A tryptophan, the second of an adjacent pair in a loop, marks the site on this bacterial RidA family protein that a 94-residue helical minibinder is modelled to cover. All structures and effects on binding described here come from computational prediction rather than experiment.

Target sequence: MLDRYYLRPNDMWWRVENDELLYTPIVVVRGAEHSHVYLSGQLSRLPSGEVVGIGDMRAEIRQICENIKTGLNHVGATFDDVTRTATYVVAEHVEEYYAASAERFRYFKNVRPTSTVVPVVRLGKIECRVEIECEAIIESDRLPLEAMKQWMI

Starting binder sequence: GAEEAMAEIKKIFKKKLKEVLAKFAEKNKGKAIGKSKRLRERLVIALQKLVQKLLLDPEVRAIAENAGLTPTEVASGLNPTLFEGREKFLEENN

A model of the two together, with the target as the first chain:
């Protein structure tokens, strides 16, 4: 028995084209005992769409992690629940990313999820050099279902 | 303080929300918005886009910055899916 919840919180950035939602920021697949959380890839963008940390890799990484924190909090998860990250870095900035990537440890204090880093030609927002997507697994009874309803699609 | 700043921002949001509702009703004139799940979802999208736009508004930004509120905190404090007059709007455009 699986329930699927699709959430679009207004304190996260998301896109619409021709009045149609292009992707869902958060999807939760709820099982009997544990639930899987999927976040869309996060860029260093505020809910306004504005980019933070242009030319400052540490600030860019911090804003990305703040956005991930916001998404995780909506579903009762924390960074301790993250099982997998995938990081996409504009190719010419990969070494700069590695030099600054320890900024993530301000957030991943107790766990190290699986990790993939992929150099790319560019990201969907030209000013952004890093995008991080993550997945989490939590006990189903931790889901704040009532609070989640306000953002359900 | 932060509570007073958020209250001021909510007043601005409420005023602009009325404008968005009027435009949405005119754009969908003759349609049963209250009975259509798809149109209700589009309305929620329109109001959430208002929140995104409000975060760029100079008056809102000044109020938030003076109170030490981040754009994320401001956005978290607004509720475009539950607003005063929602049921009446849906009934009037049913």
């Amino acid at each position: 028995m699986l329930d699927r919840y699709y959430l679009r919180p207004n304190d996260m950035w998301w896109r619409v084209e021709n009045d149609e939602l292009l992707y869902t920021p958060i999807v939760v697949v709820r099982g009997a005992e544990h639930s899987h959380v999927y976040l869309s890839g996060q860029l260093s963008r505020l809910p306004s769409g504005e980019v933070v940390g242009i030319g400052d890799m540490r600030a860019e990484i911090r804003q990305i992690c703040e956005n991930i924190k916001t998404g995780l909090n909506h579903v009762g998860a924390t960074f301790d629940d993250v099982t997998r990250t995938a990081t996409y870095v504009v190719a010419e900035h990969v070494e700069e990313y590695y030099a600054a990537s320890a900024e993530r440890f301000r957030y991943f204090k107790n766990v190290r999820p699986t990790s993939t880093v992929v150099p790319v030609v560019r990201l969907g927002k030209i000013e952004c050099r890093v995008e991080i997507e993550c997945e989490a697994i939590i006990e189903s009874d931790r889901l704040p279902l009532e609070a989640m309803k306000q953002w359900m699609i | 303080g932060a509570e007073e700043a958020m209250a001021e921002i909510k007043k601005i949001f409420k005023k602009k929300l009325k404008e968005v509702l009027a435009k949405f009703a005119e754009k969908n004139k003759g349609k049963a918005i209250g009975k259509s799940k798809r149109l209700r979802e589009r309305l929620v999208i329109a109001l959430q886009k208002l929140v995104q736009k409000l975060l760029l508004d100079p008056e809102v930004r000044a109020i938030a910055e003076n109170a030490g509120l981040t754009p994320t905190e401001v956005a978290s404090g607004l509720n475009p899916t539950l607003f005063e007059g929602r049921e009446k709007f849906l009934e009037e455009n049913n």

Binder helix 2 lies along the target's Trp13, Trp14 and Val16, while helix 4 meets its Asn10, Asp11, Pro47 and Trp151. Each trial makes substitutions in the parent sequence, the best binder up to that point.

## Trial 1

V44F and I45L, both in helix 2, make the modelled interaction stronger. Val44 only grazes target Arg8, whereas the larger phenylalanine reaches Met152 and Ile153, plausibly burying their hydrophobic side chains. Leu45 keeps target Val16 and trades Arg8 for Trp14 and Asp19. Both substitutions enter the parent sequence.

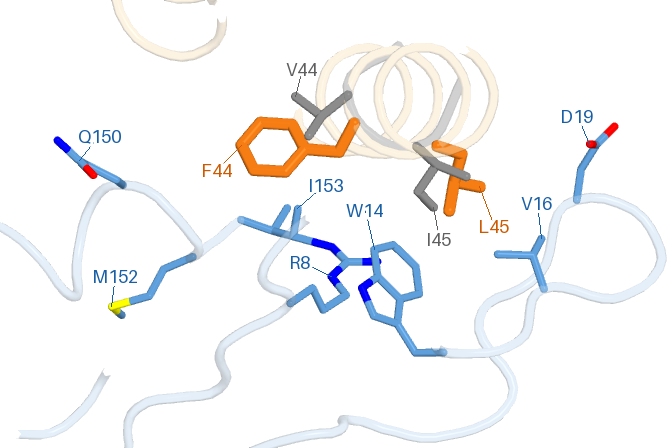
V44F and I45L near Trp14, Val16, Met152 and Ile153, with old side chains gray, new ones orange and target residues blue. Here and below, any dashes link polar atoms that lie close in one sampled model; a bond that most other predictions lack is treated as absent in the text.

## Trial 2

With Q52M and L82K, predicted binding is weaker. Met52 in helix 2 adds target Trp14 to its contact with Trp13, but the charged Lys82 in helix 4 loses leucine's packing against target Asn10. Neither is kept.

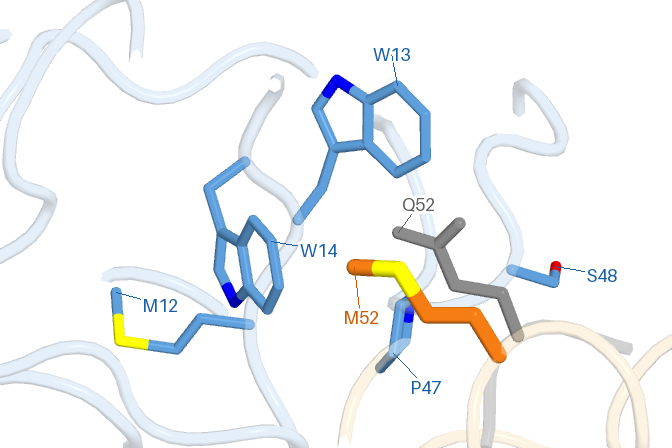
Q52M beside target Trp13 and Trp14.

## Trial 3

R38K, R42K and N79S strengthen the modelled interaction. Positions 38 and 42 have no stable target contact before or after. In helix 4, the shorter Ser79 hydrogen-bonds to target Asn10 instead of Asp11 and still touches Trp151, while binder Leu45 gains Glu20 and Leu21. The fit may be closer, and all three carry forward.

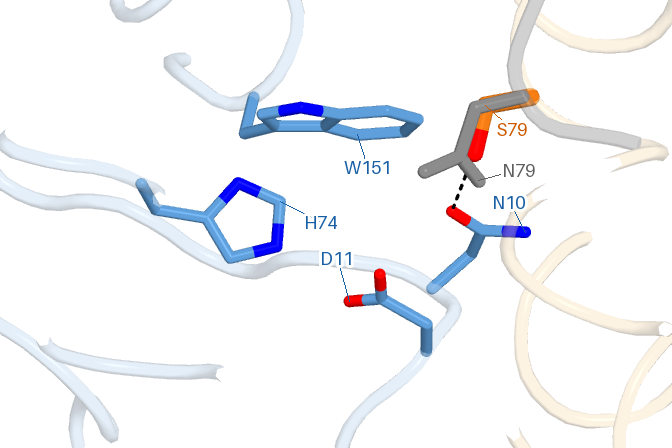
N79S with target Asn10, Asp11 and Trp151.

## Trial 4

Predicted binding weakens with L55T and F83Q. Leu55 in helix 2 rests on target Pro47 and Ser48, while the shorter threonine only brushes Ser48. Gln83 adds target Trp151 to its Gln150 contact, apparently too little compensation. The parent sequence stands.

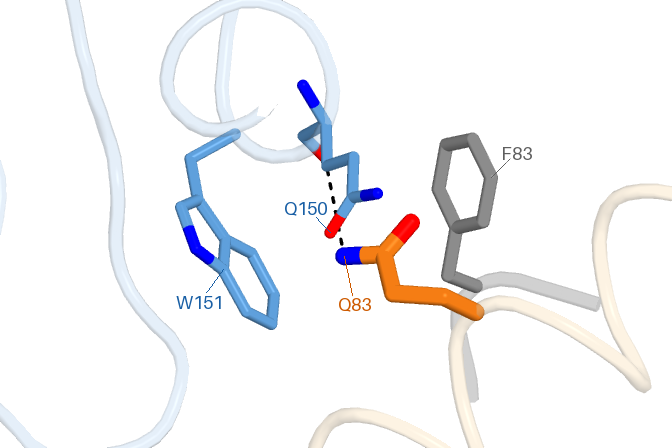
L55T's companion substitution, F83Q, beside target Gln150 and Trp151.

## Trial 5

Q52L and L55Y leave the modelled interaction much weaker and are discarded. The parent's Gln52 hydrogen-bonds to the backbone of target Trp14, which a leucine side chain cannot do. Tyr55 retains target Ser48 but loses Pro47, suggesting a poor fit for the ring.

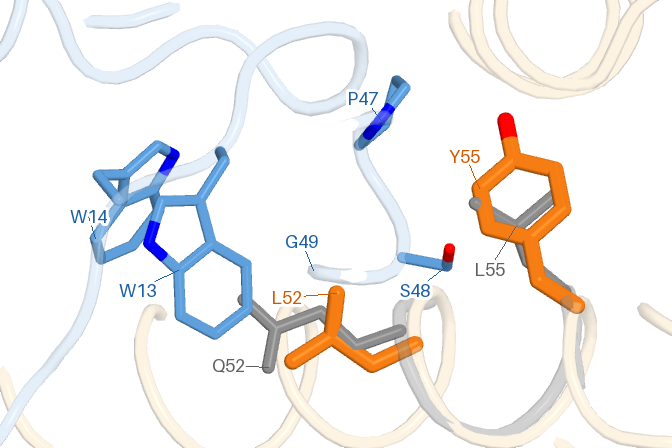
Q52L and L55Y among target Trp13, Trp14, Pro47 and Ser48.

## Trial 6

F44L, L82M and R86N give weaker predicted binding and are dropped. Leu44 loses the target's Met152 and Ile153, Met82 leaves Asn10 and Trp151, and Asn86 lacks arginine's hydrogen bond to the Gln150 backbone. Together they appear to loosen the hold on the target's C-terminal end.

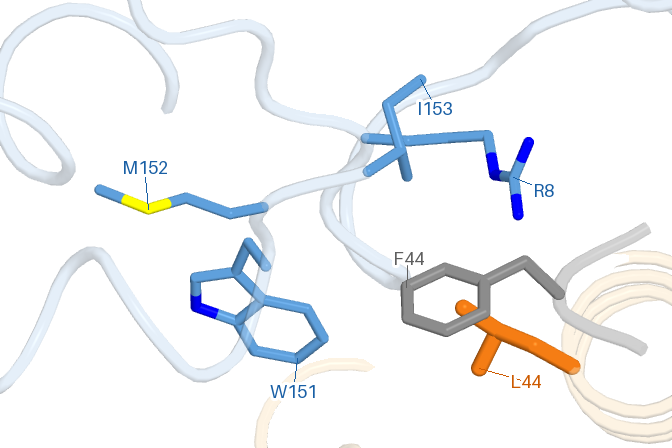
F44L near target Arg8, Met152 and Ile153.

## Trial 7

After L45I and T72S, the modelled interaction is essentially unchanged. Ile45 keeps leucine's target contacts except Trp14, and Ser72 in helix 4 touches target Pro47 as threonine does. The parent sequence is retained.

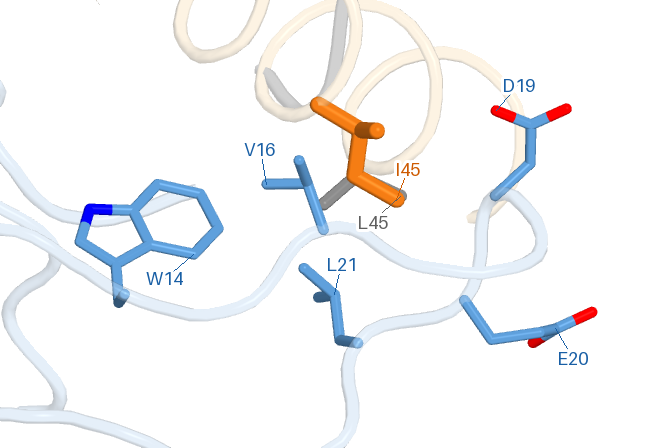
L45I against target Trp14, Val16, Asp19, Glu20 and Leu21.

## Trial 8

The modelled interaction gets weaker with F44L and L82A. Leu44 reaches target Ile153 but not Met152, and Ala82 loses Trp151 and hardly meets Asn10. Both smaller side chains probably bury less surface, and neither is adopted.

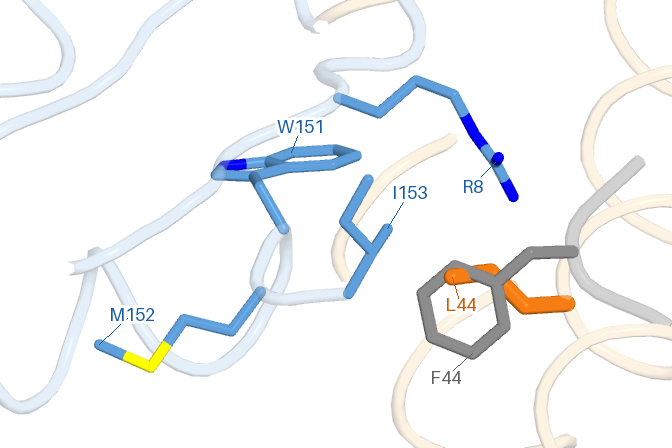
F44L beside target Met152 and Ile153.

## Trial 9

Q48S and Q52Y make predicted binding far weaker. The parent's two helix 2 glutamines hydrogen-bond to the target backbone, Gln48 at Met12 and Gln52 at Trp14. Both bonds disappear, and a new one from Ser48 to target Asn10 does not appear to replace them. The glutamines stay.

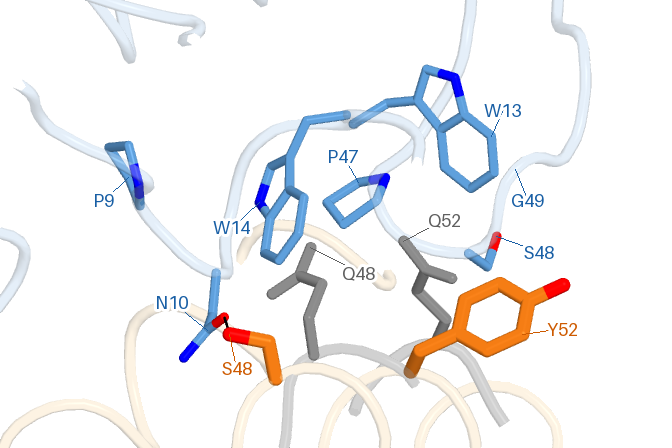
Q48S and Q52Y near target Asn10, Trp13 and Trp14.

## Trial 10

R40L and P71K leave predicted binding about level. Leu40 sits more fully on target Ile153 than arginine does, and Lys71 in helix 4 forms a salt bridge with target Glu50. Elsewhere, binder Glu41 pairs with target Arg8 while binder Lys49 loses its bridge to Asp19. The extra contacts bring no clear gain and the pair is not kept.

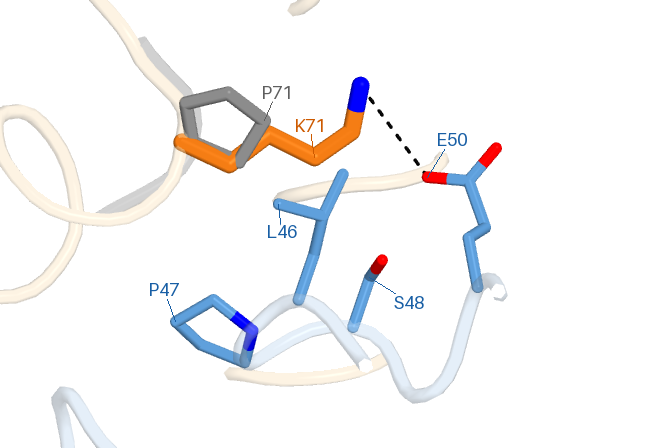
P71K with target Leu46, Ser48 and Glu50.

## Trial 11

K37W and L55H weaken the modelled interaction. Trp37 lies against target Ile153, which lysine only skims, and His55 preserves the contacts with target Pro47 and Ser48, though binder Leu56 loses Ser48. The contacts explain little, but polar histidine may suit the proline less well than leucine. The parent sequence remains.

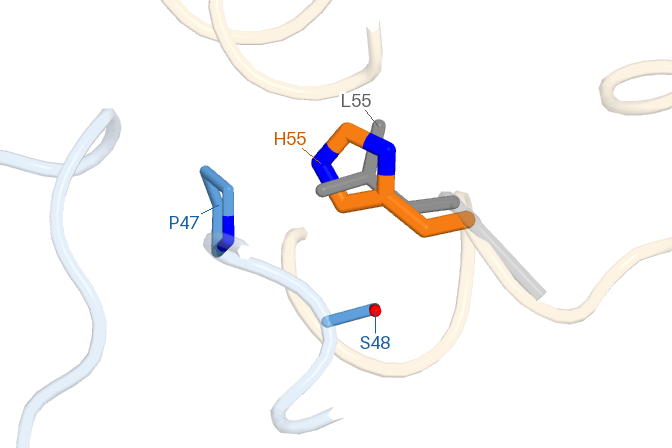
L55H against target Pro47 and Ser48.

## Trial 12

Predicted binding is much weaker with Q52M and R86M, and both are set aside. Met52 touches target Trp14 but gives up the backbone hydrogen bond and the Trp13 contact. Met86 loses the bond to the target's Gln150 backbone. Removing polar anchors from both helices is a likely cause.

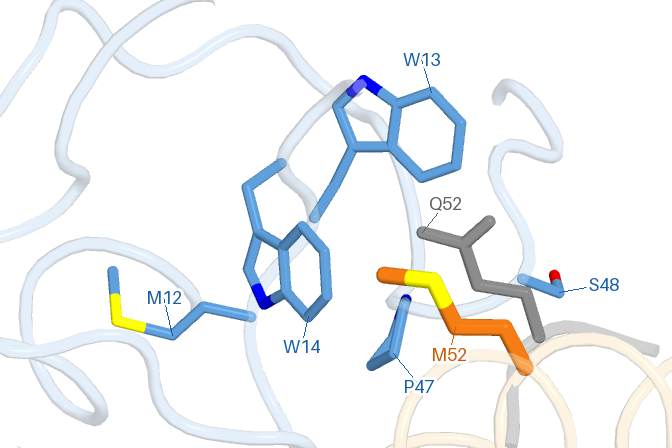
Q52M near target Met12, Trp13 and Trp14.

## Trial 13

Combining F44L, Q48R and T72S greatly weakens the modelled interaction. Leu44 again misses target Met152, while Ser72 keeps Pro47. The longer Arg48 bonds to the target backbone at Trp14 instead of Met12, and binder Gln52 loses its own bond to Trp14, perhaps displaced. None is retained.

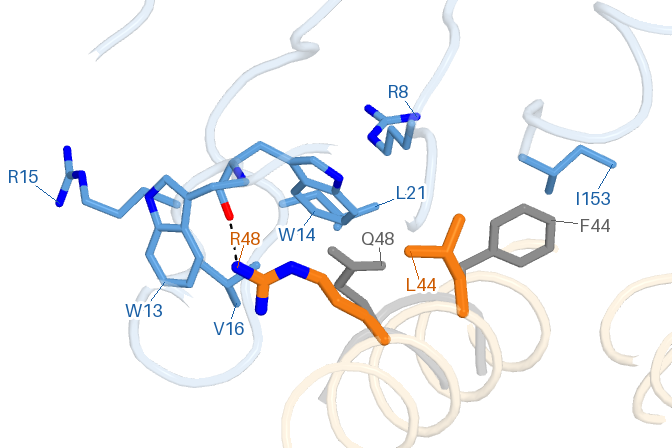
F44L and Q48R among target Arg8, Trp14, Val16 and Ile153.

## Trial 14

F44Y and K49M yield weaker predicted binding. Tyr44 keeps phenylalanine's contacts with target Met152 and Ile153, but neutral Met49 in helix 2 loses lysine's salt bridge to target Asp19 and its contact with Val16. The lost charge pair is the more visible explanation, although the added hydroxyl could also matter. Both are dropped.

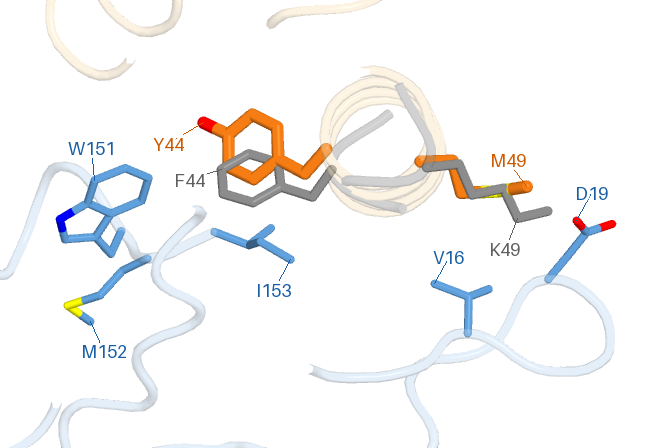
F44Y and K49M with target Val16, Asp19, Met152 and Ile153.

## Trial 15

With A75R and L82I in helix 4, the modelled interaction becomes far weaker, and no reliable binding pose emerges. In the parent sequence, which stands, Ala75 lies against target Asp11 and its backbone hydrogen-bonds to Asn10. So close an approach may leave no room for arginine, though the branched Ile82 could contribute.

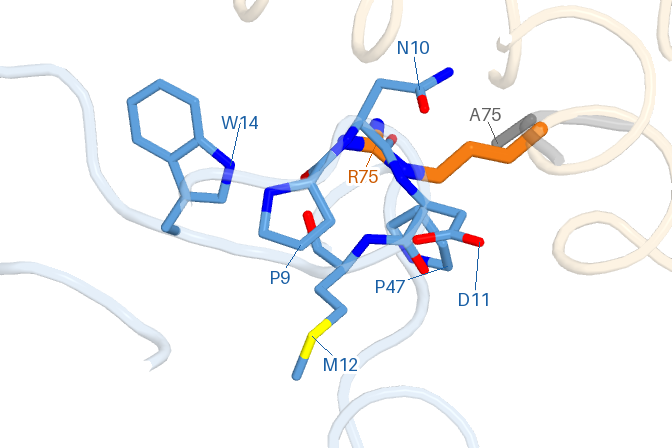
A75R laid onto the parent's pose near target Asn10, Asp11 and Pro47.

## Trial 16

E41M, F44R and A75F also make predicted binding far weaker, leaving the binder's placement uncertain. Arg44 would put a charge beside the target's hydrophobic Met152 and Ile153, Met41 alters another Ile153 contact, and Phe75 may crowd target Asp11. All three are discarded.

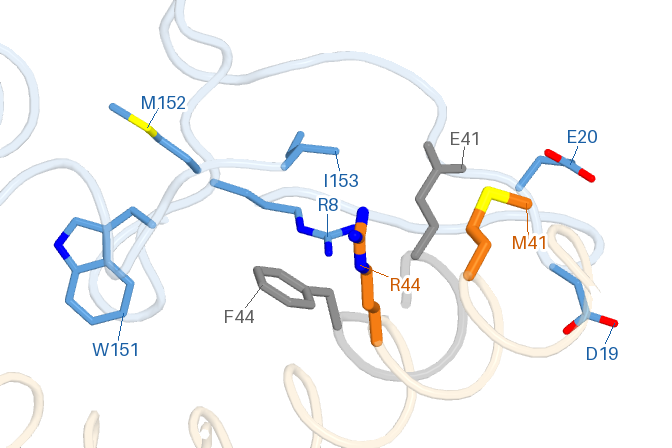
E41M and F44R near target Arg8, Met152 and Ile153.

## Trial 17

L45I and L54V strengthen the modelled interaction and join the parent sequence. Ile45 covers target Val16, Asp19, Glu20 and Leu21 without Trp14, as in trial 7. Position 54 in helix 2 has no lasting target contact with either residue, but binder Val51 gains target Asn10. Since the earlier L45I pairing was neutral, Val54 may help indirectly by adjusting the helix.

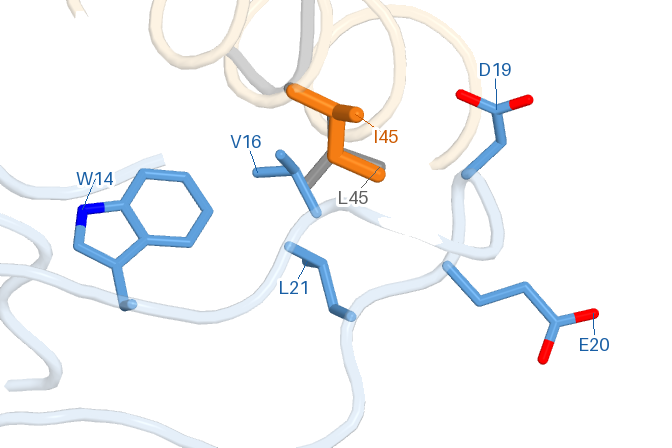
L45I beside target Val16, Asp19, Glu20 and Leu21.

## Trial 18

R40A and S79Q make predicted binding weaker and are not kept. Position 40 barely reaches target Ile153 with either residue. The longer Gln79 still touches target Trp151 but loses serine's hydrogen bond to Asn10, the likelier cause.

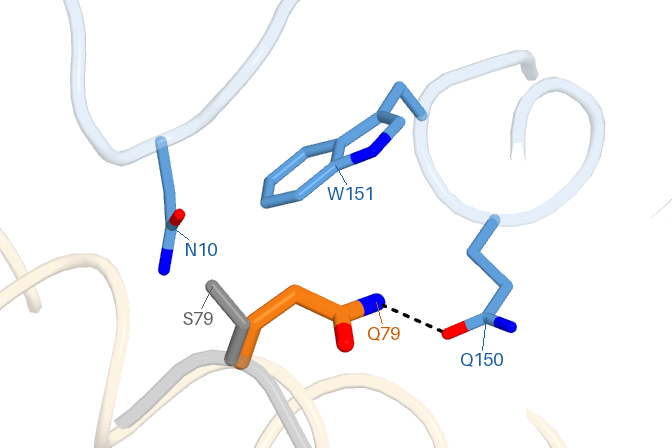
S79Q with target Asn10 and Trp151.

## What the predictions favor

The best design comes from trial 17, with a confidently modelled interface and much stronger predicted binding than the start. It carries R38K, R42K, V44F, L54V and N79S, with position 45 back at isoleucine.

Final binder sequence: GAEEAMAEIKKIFKKKLKEVLAKFAEKNKGKAIGKSKKLREKLFIALQKLVQKVLLDPEVRAIAENAGLTPTEVASGLSPTLFEGREKFLEENN

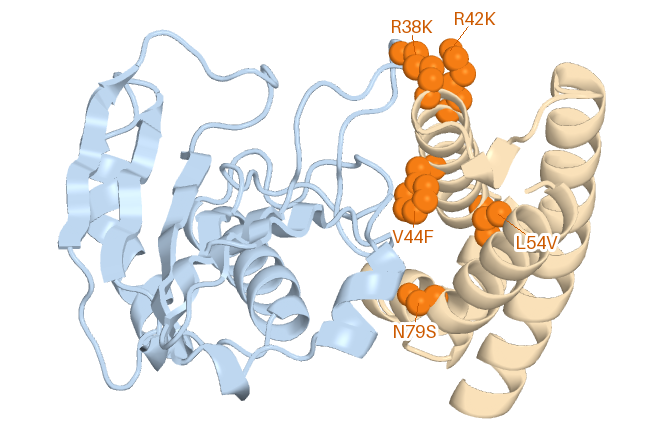
The final complex, with the target pale blue, the binder pale orange and side chains that differ from the start as orange spheres.

Because substitutions always come in combination, preferences at single positions are inferences. On binder helix 2, the predictions favor glutamines at 48 and 52, bonding to the target backbone at Met12 and Trp14. Around them they favor phenylalanine at 44 over target Met152 and Ile153, isoleucine or leucine at 45 over Val16 and Leu21, lysine at 49 opposite Asp19, and leucine at 55 on Pro47.

On helix 4, they favor a small alanine at 75 against target Asp11, serine at 79 and leucine at 82 beside Asn10, and arginine at 86 reaching the Gln150 backbone. The changes to avoid are bulk at 75, a smaller or charged residue at 44, and replacement of the side chains that hydrogen-bond to the target backbone.